User: The target is the translation elongation factor EFTu/EF1A C-terminal domain-containing protein from Hymenobacter.

Target sequence: MKNSETKRLELDFTCSLPEVRLRPGLRTSVWAEDAPEYCTPCEFQQVAGSSAPVRVKVVVLDPDDRITERYVHATFYFGHPGRIVGYGQLVALVGEED

Starting antibody Fv, numbered sequentially along each chain: VH: QVQLQESGPGLVKPSETLSLTCTVSGGSITTSRYFWGWIRQPPGKGLEWIGSIYYKGFTLYNPSLKSRVTISVDTSKNQFSLKMNSMTAADTAVYYCARLVFLQATPKSPGVNFYIDYWGQGTLVTVSS VL: QSALTQPPSVSGAPGQRVAISCTGSSANIGGGYVVHWYQQLPRTAPKLLIYGNDERPSGVPDRFSGSQSGTSASLVITGLQPEDEADYFCQSFDFSLFAIVFGTGTKVTVL

Predicted complex (target, then binder):
């Protein structure tokens, strides 16, 4: 039985703030471009590569099960609405993690 | 009415690990939109958030404490727990468990936020040899 | 080095108005993170007093009110009562720390 309230997102990510060091354990907020009112906490788990876009895996709290397979290829923003840390295109949902 | 009750030792030796448990009654720990957290207050001083957990395992920790804190949940017992390693005298405090309401962003409040709607009664933890 | 700063104490006579400031920064209150307030009576756990800048939970008298402007918030108590003698803490979220942050606390004394 799938657990839909915690999602693992795989994205091609571009960091927008040069002072931010993109590393596993980085915590911030995330929202889909079309739904900024559903901003939610996330944590970067894996960061692969050195030049943008960087492949990342991010664990996201999704209590309303808003992030579904239909968001593959959609743009997600990371940070705070007044201070964007970066953005990424969703490559895949990797299934739910604890 | 939801009630939260801390349990665990009141005395911890320096360098040892604090282990506290919070038992939730009058409501379910598996309820959506709630985080379950720990806050501490040194005697006569202010409040410090330690960390919080969503029942599915998603955690948030105070970055100043993150390296020595683990929060976990046991949904079958309707409980959540705190472990804090390497205790020192500076960690002497009243420890509160809490239910936090997750406030998802809106156009009028664009950042994520949390408030505490229920507090446990608190348990004093003294770090002394 | 607190992210949110409050005056250490304020005082007033019964029936008077007192105000408690909570001063933050662009990383918290100024970034659109709402402020919550807690009342802590002597030798008790804190209790939610105001959430979302200005919302009162059921059971909180309307003589307590909150507001936010810029990087600061304010808690106002009108018609001050002896039972209002307590410590008051503001609380918000800081996006730089990615953490819940509390104010330094204010002791209200009723003269």
């Amino acid at each position: 039985m799938k657990n839909s309230e915690t999602k693992r997102l795989e994205l091609d990510f571009t960091c927008s703030l040069p002072e931010v060091r993109l590393r596993p354990g980085l915590r911030t907020s995330v929202w889909a471009e079309d739904a900024p009112e559903y901003c939610t906490p996330c944590e970067f788990q894996q960061v692969a590569g050195s030049s943008a876009p960087v492949r990342v895996k991010v664990v996201v709290l999704d209590p309303d099960d808003r992030i579904t397979e239909r968001y593959v290829h959609a743009t997600f923003y990371f940070g705070h609405p007044g201070r964007i840390v970066g953005y990424g295109q969703l490559v895949a949902l990797v299934g739910e993690e604890d | 009415q939801v009630q939260l009750q801390e349990s665990g030792p009141g005395l911890v030796k320096p360098s040892e690990t604090l282990s506290l448990t919070c038992t939730v009654s009058g409501g379910s720990i598996t309820t959506s939109r709630y985080f379950w957290g720990w806050i501490r207050q040194p005697p006569g001083k202010g409040l410090e958030w330690i960390g919080s957990i969503y029942y599915k395992g998603f955690t948030l920790y105070n970055p100043s404490l993150k390296s020595r804190v683990t929060i976990s949940v046991d949904t079958s017992k309707n409980q959540f727990s705190l472990k804090m390693n390497s205790m020192t005298a500076a960690d002497t405090a009243v420890y509160y468990c809490a239910r936090l309401v997750f406030l998802q962003a809106t156009p009028k409040s664009p950042g994520v936020n949390f408030y505490i709607d229920y507090w446990g009664q608190g348990t004093l933890v003294t770090v002394s040899s | 080095q607190s992210a949110l700063t409050q005056p250490p104490s304020v005082s007033g006579a019964p029936g008077q108005r007192v105000a408690i400031s909570c001063t933050g920064s662009s990383a918290n209150i100024g970034g659109g993170y709402v402020v919550h307030w807690y009342q802590q009576l002597p030798r008790t756990a804190p209790k939610l007093l105001i959430y979302g800048n200005d919302e009162r939970p059921s059971g909180v008298p309307d003589r307590f009110s909150g507001s936010q402007s810029g990087t600061s918030a304010s808690l106002v108590i009108t018609g001050l009562q002896p039972e209002d003698e307590a410590d008051y803490f503001c609380q918000s979220f800081d996006f730089s720390l990615f953490a819940i942050v509390f104010g330094t606390g204010t002791k209200v004394t009723v003269l």

Expert: The structures, and every verdict on whether an edit strengthens, weakens or maintains binding, come from computation rather than measurement.

User: Heavy Arg33, in CDR-H1, forms a salt bridge with the target's Asp64. What does R33Q do?

Expert: This design comes out behind in the prediction, so the starting antibody remains the reference. Gln33 has no lasting contact with the target, and heavy Gln104 loses its hydrogen bond to the backbone of target Tyr38. Glutamine is shorter and neutral, so the missing charge pair is the likely cost.

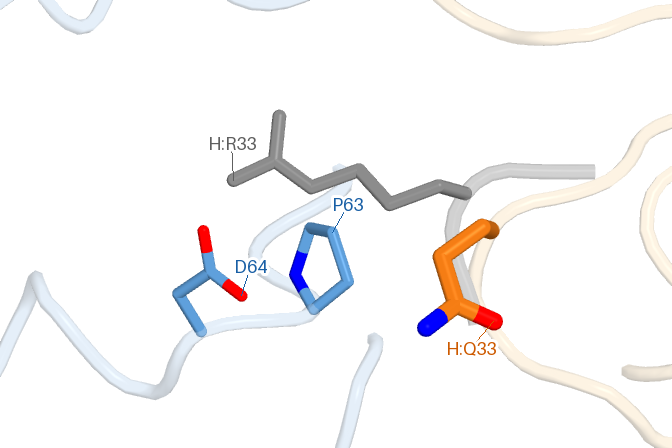
Heavy R33Q beside target Pro63 and Asp64, with the old side chain in gray, the new one in orange and target residues in blue. Only one of the repeated predictions is pictured each time, with dashes for its possible hydrogen bonds; the text counts only contacts that most of the models share.

User: In CDR-H2, heavy Tyr55 hydrogen-bonds to target Glu5. How does Y55R fare?

Expert: It is a predicted gain and becomes the reference. Arg55 lies against target Glu5, forms a salt bridge with it and hydrogen-bonds to the backbone of target Asn3. Heavy Ser32 also picks up a hydrogen bond to that glutamate, though heavy Phe102 loses its packing on target Thr40. A long, positive side chain probably suits this spot because it can meet both the acid and the nearby backbone.

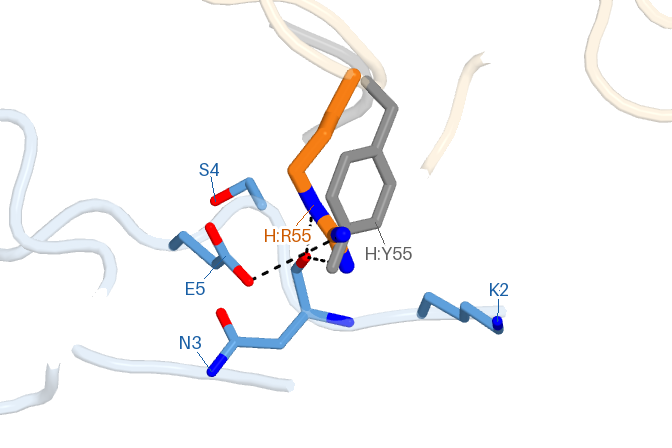
Heavy Y55R with target Lys2, Asn3, Ser4 and Glu5.

User: Heavy Gly111, in CDR-H3, makes no consistent contact with the target. What about G111L?

Expert: The design comes out ahead in the prediction, and the reference now carries both Y55R and G111L. Leu111 rests against target His80 and Pro81, while light Tyr33 gives up its hydrogen bond to that histidine. Leucine may help by adding nonpolar surface, or by restraining a loop that glycine leaves flexible.

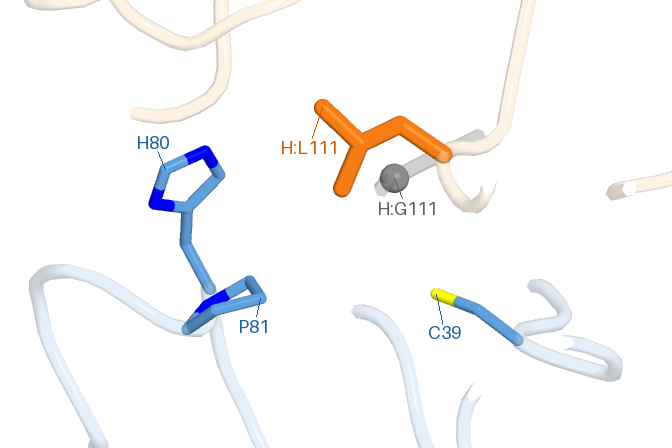
Heavy G111L with target Cys39, His80 and Pro81.

User: In the same loop, heavy Pro107 sits against target Glu37. What happens with P107T?

Expert: The result is a predicted gain, and the edit joins the reference. Thr107 itself only grazes target Glu37, but other contacts shift. Heavy Gln104 bonds to the backbone of target Tyr38, and heavy Leu60 settles against target Arg27 and Pro41. Meanwhile heavy Leu111 eases off target His80 and Pro81, and heavy Val112 off target Pro41. Removing proline's backbone constraint may let the loop sit differently, though the contacts give no clear explanation.

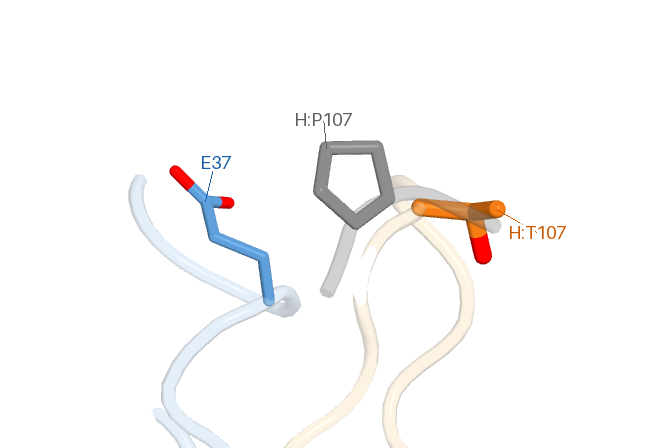
Heavy P107T with target Glu37.

User: Heavy Leu111 now only brushes target Cys39 and His80. What if L111G restores the glycine?

Expert: That brings a large predicted loss, so leucine stays. Gly111 just skims target Cys39. Light Tyr33 regains its hydrogen bond to target His80, but heavy Arg55 loses its bond to the backbone of target Asn3. Since leucine is favored even when it hardly meets the target, an effect on loop shape seems more likely than direct packing alone.

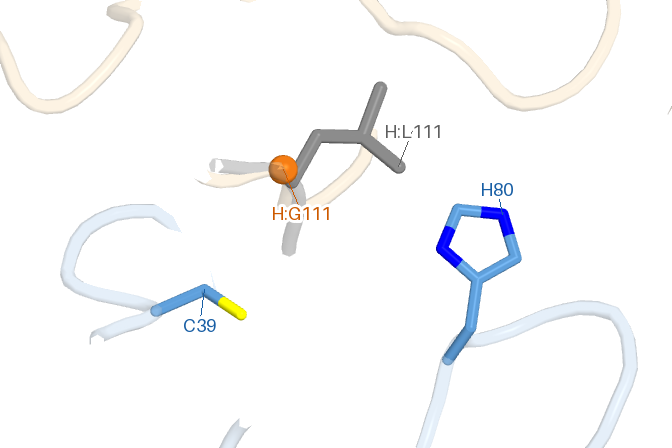
Heavy L111G with target Cys39 and His80.

User: Heavy Lys56, in CDR-H2, makes only glancing contact with target Asn3. How does K56R compare?

Expert: The prediction is essentially unchanged, and the reference keeps lysine. Arg56 lies more fully against target Asn3, but the charge is the same and no hydrogen bond or salt bridge appears, which may be why the closer contact adds little.

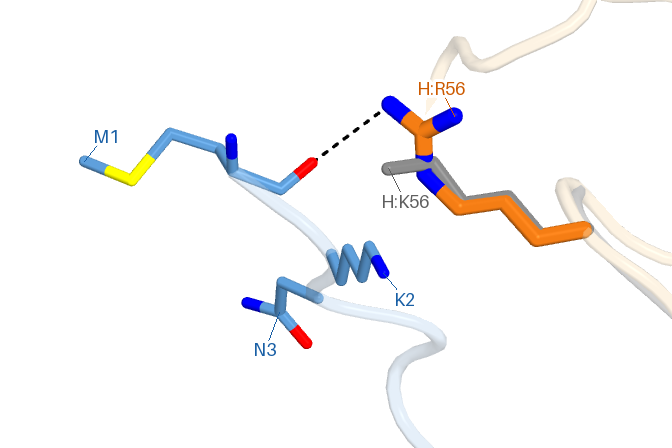
Heavy K56R with target Met1, Lys2 and Asn3.

User: Light Gly31, in CDR-L1, hydrogen-bonds through its backbone to target His80. What does G31L do?

Expert: It comes out behind in the prediction and is not kept. Leu31 preserves the backbone bond and adds packing against target His80, while heavy Gln104 loses its bond to the backbone of target Tyr38. The local contacts do not account for the loss. Possibly this loop prefers a backbone shape that glycine adopts more easily.

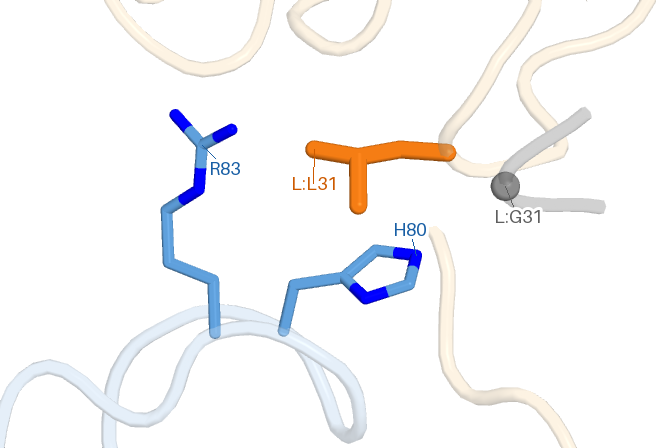
Light G31L with target His80 and Arg83.

User: Heavy Phe102, in CDR-H3, packs against target Thr40, Pro41 and Leu61. What comes of F102H?

Expert: A large predicted loss follows, and the reference stands. His102 barely reaches those three residues, and heavy Gln104 loses a hydrogen bond to the backbone of target Cys39. Histidine keeps a ring, but a smaller and more polar one, which is probably a poor match for this mostly nonpolar patch.

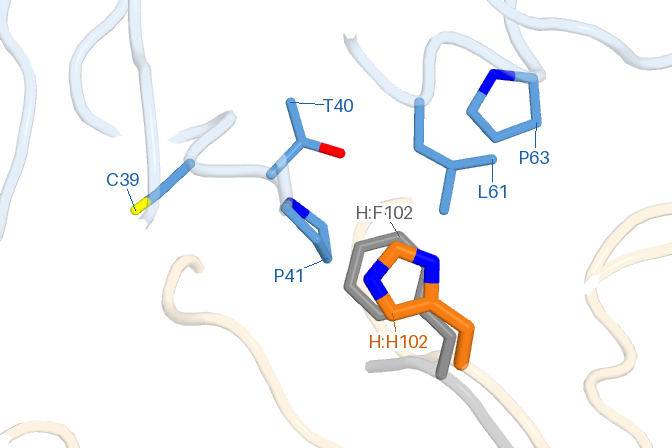
Heavy F102H with target Cys39, Thr40, Pro41, Leu61 and Pro63.

User: In CDR-L3, light Phe95 lies against target His80 and Arg83. And with F95Y?

Expert: The design comes out level with the reference in the prediction, so phenylalanine stays. Tyr95 covers the same two residues, and elsewhere heavy Arg55 adds a bond to the backbone of target Lys2. The shared ring seems to do the work, with the added hydroxyl tolerated but finding no partner on the target.

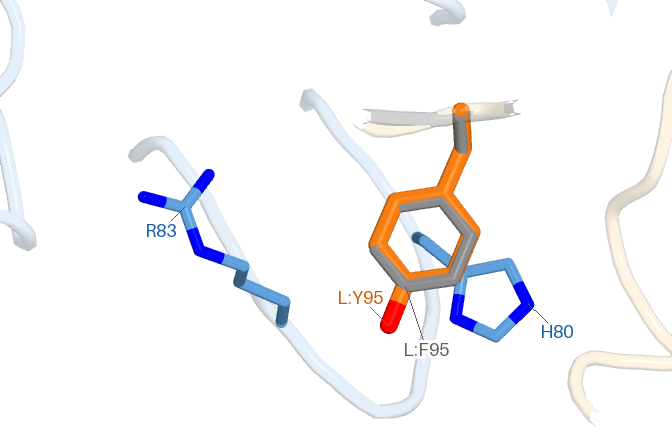
Light F95Y with target His80 and Arg83.

User: Back at heavy Phe102, which covers target Thr40, Pro41 and Leu61, what does F102G do?

Expert: This design falls far behind in the prediction and is set aside. Gly102 holds no stable contact, and heavy Gln104 loses its packing on target Tyr38 and its bonds to the backbone of target Tyr38 and Cys39. Together with the histidine result, this suggests that a large nonpolar ring both fills the patch and helps position the rest of CDR-H3.

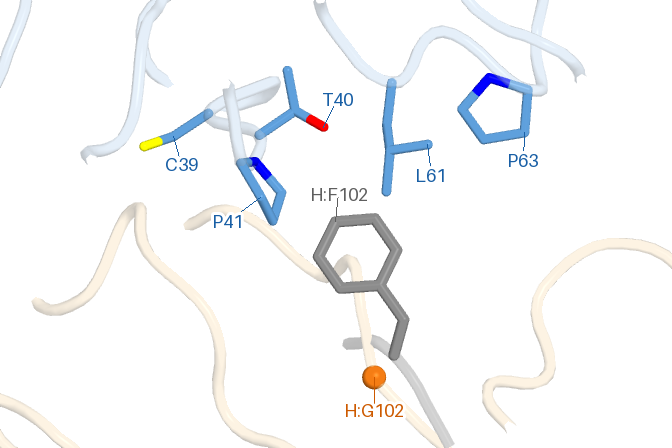
Heavy F102G with target Cys39, Thr40, Pro41, Leu61 and Pro63.

User: Heavy Pro110, also in CDR-H3, nestles among target Trp31, Pro36, Cys39 and Pro81. How does P110A fare?

Expert: There is no real predicted change, and the reference retains proline. Ala110 touches the same residues. Heavy Ala105 gains a backbone-to-backbone hydrogen bond with target Glu37 and packs on target Tyr38, while heavy Leu60 slips off target Arg27. A small nonpolar side chain appears to be enough here, even without proline's rigidity.

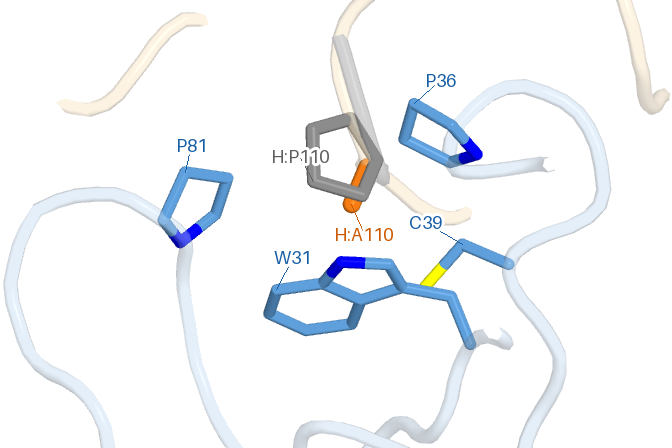
Heavy P110A with target Trp31, Pro36, Cys39 and Pro81.

User: Light Phe98, in CDR-L3, spans target Arg27, Thr28, Ser29 and Pro41. What about F98I?

Expert: The predicted loss is large, so Phe98 stays. The complex cannot be modelled with confidence, leaving no reliable new contacts to describe. Isoleucine is also hydrophobic, but it is shorter and branched, so a plausible inference is that this stretch of strand needs the broad, flat face of a ring.

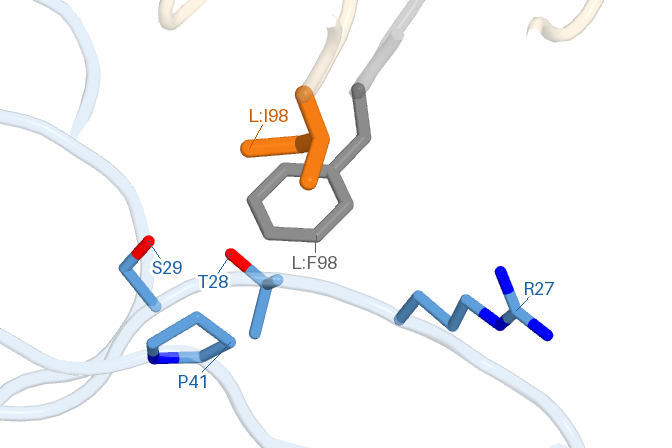
Light F98I with target Arg27, Thr28, Ser29 and Pro41.

User: In the reference, heavy Arg33 rests on target Pro63 as well as pairing with target Asp64. What happens with R33N?

Expert: It comes out behind in the prediction and is dropped. Asn33 keeps no regular contact with the target. Heavy Ser32 and Tyr54 also lose their hydrogen bonds to target Glu5, and heavy Arg55 its bond to the backbone of target Asn3. As with glutamine, a neutral amide seems unable to replace arginine's reach and charge.

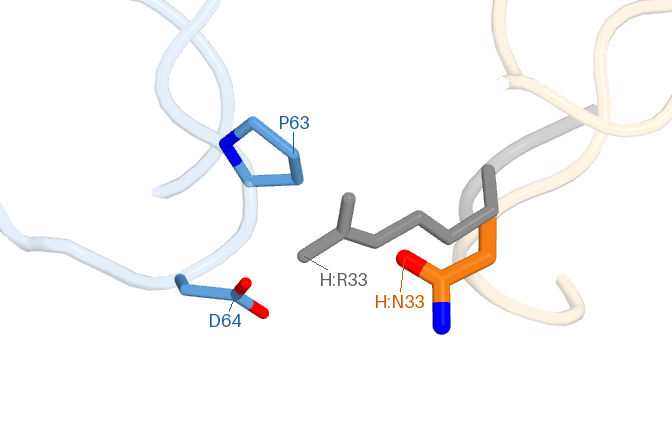
Heavy R33N with target Pro63 and Asp64.

User: And heavy R33L, at that same arginine touching target Pro63 and Asp64?

Expert: Here the design is far behind in the prediction, and arginine remains. Leu33 still packs on target Pro63, but the salt bridge is gone, as are the bonds from heavy Ser32 to target Glu5 and from heavy Arg55 to target Asn3. All three replacements remove the positive charge, which points to the salt bridge as the important feature. Leucine may fare especially poorly because it puts a nonpolar group near an acid.

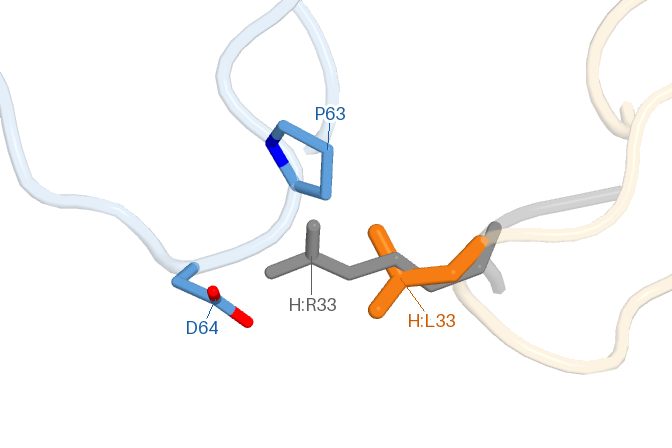
Heavy R33L with target Pro63 and Asp64.

User: Heavy Ser109, in CDR-H3, lightly touches target Pro36 and Pro81. What does S109W do?

Expert: It gives a predicted loss, leaving the reference as it is. Trp109 finds no steady partner on the target. Heavy Gln104 loses both its packing and its hydrogen bond at target Tyr38, and heavy Leu60 comes off target Pro41. The bulky ring may disturb the loop while contributing no contact of its own.

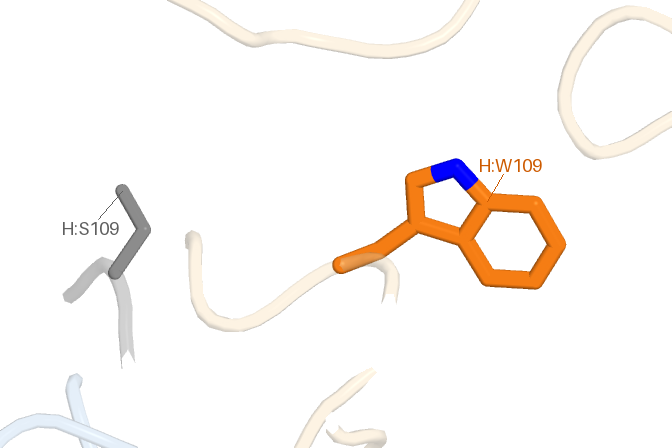
Heavy S109W, with the old binder laid onto the new pose and no target residue close enough to be drawn.

User: Heavy Tyr54, in CDR-H2, hydrogen-bonds to target Glu5 and packs against both it and target Leu61. How does Y54L compare?

Expert: The design trails far behind in the prediction, so tyrosine is retained. Leu54 keeps both packing contacts but cannot make the hydrogen bond. Bonds from heavy Ser32, Arg55 and Thr59 to target Glu5, Asn3 and Arg27, respectively, disappear too. Tyrosine probably fits because it offers a ring to the leucine and a hydroxyl to the glutamate, though this edit does not separate the two roles.

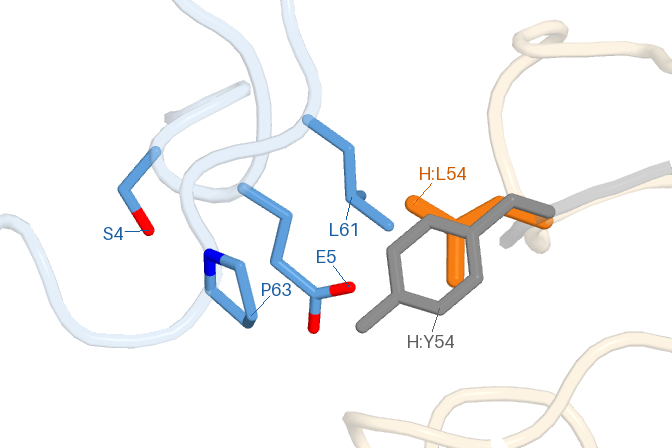
Heavy Y54L with target Ser4, Glu5, Leu61 and Pro63.

User: Light Tyr33, in CDR-L1, leans on target His80. What is the effect of Y33F?

Expert: The effect is a predicted loss, and the edit is not carried forward. Phe33 still packs on target His80, and heavy Val112 gains contact with target Pro41, so the contacts leave the result unexplained. The tyrosine hydroxyl bonds to that histidine in some related models, though not in the reference, and may have some value there.

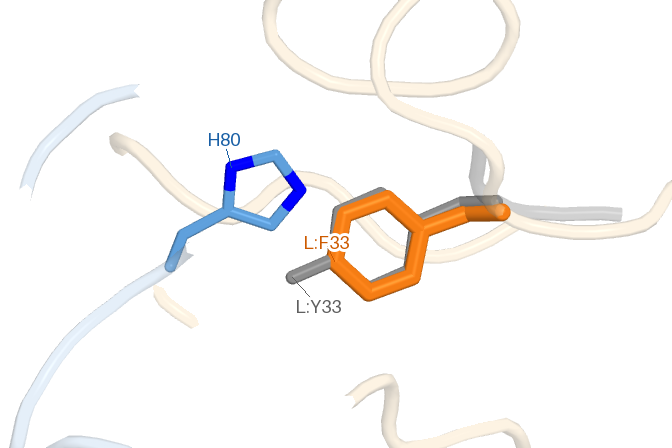
Light Y33F with target His80.

User: Heavy Phe35, in CDR-H1, sits against target Leu61. What about F35W?

Expert: It comes out far behind in the prediction, and the reference is unchanged. Trp35 reaches target Pro41 as well as Leu61. However, heavy Arg33 comes off target Pro63, and heavy Ser32 and Arg55 lose their hydrogen bonds to target Glu5 and Asn3. The larger ring probably crowds the site and shifts its neighbors.

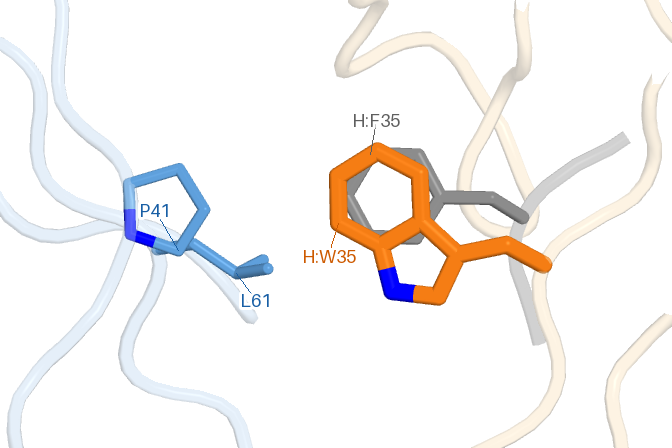
Heavy F35W with target Pro41 and Leu61.

User: Which design is best overall?

Expert: It is the reference carrying heavy Y55R, G111L and P107T. It comes out far ahead of the starting antibody in the prediction, and its interface is modelled with confidence.

Final sequences: VH: QVQLQESGPGLVKPSETLSLTCTVSGGSITTSRYFWGWIRQPPGKGLEWIGSIYRKGFTLYNPSLKSRVTISVDTSKNQFSLKMNSMTAADTAVYYCARLVFLQATTKSPLVNFYIDYWGQGTLVTVSS VL: QSALTQPPSVSGAPGQRVAISCTGSSANIGGGYVVHWYQQLPRTAPKLLIYGNDERPSGVPDRFSGSQSGTSASLVITGLQPEDEADYFCQSFDFSLFAIVFGTGTKVTVL

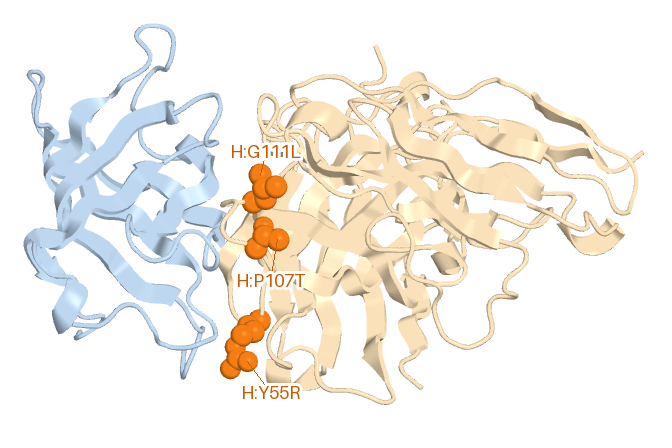
The whole final complex, with the target in pale blue, the binder in pale orange and the side chains that differ from the start as orange spheres.

User: What does this target want from a binder?

Expert: The predictions favor aromatic rings of the right size over the target's Pro41, Leu61 and their neighbors. That means phenylalanine at heavy 35, heavy 102 and light 98, and tyrosine at heavy 54, where it also bonds to target Glu5. Beside that patch, they favor positive charge facing the target's acids, with heavy Arg33 on Asp64 and heavy Arg55 on Glu5.

In CDR-H3, they prefer leucine to glycine at heavy 111 and threonine to proline at heavy 107, possibly for loop shape. Around target His80, they prefer light Gly31 and Tyr33. There is latitude for lysine or arginine at heavy 56, proline or alanine at heavy 110, and phenylalanine or tyrosine at light 95.

They disfavor removing the charge at heavy 33, trading the central rings for smaller side chains, and adding bulk at heavy 35, heavy 109 or light 31. An extra contact at the edited residue does not by itself bring a predicted gain, especially when hydrogen bonds are lost elsewhere.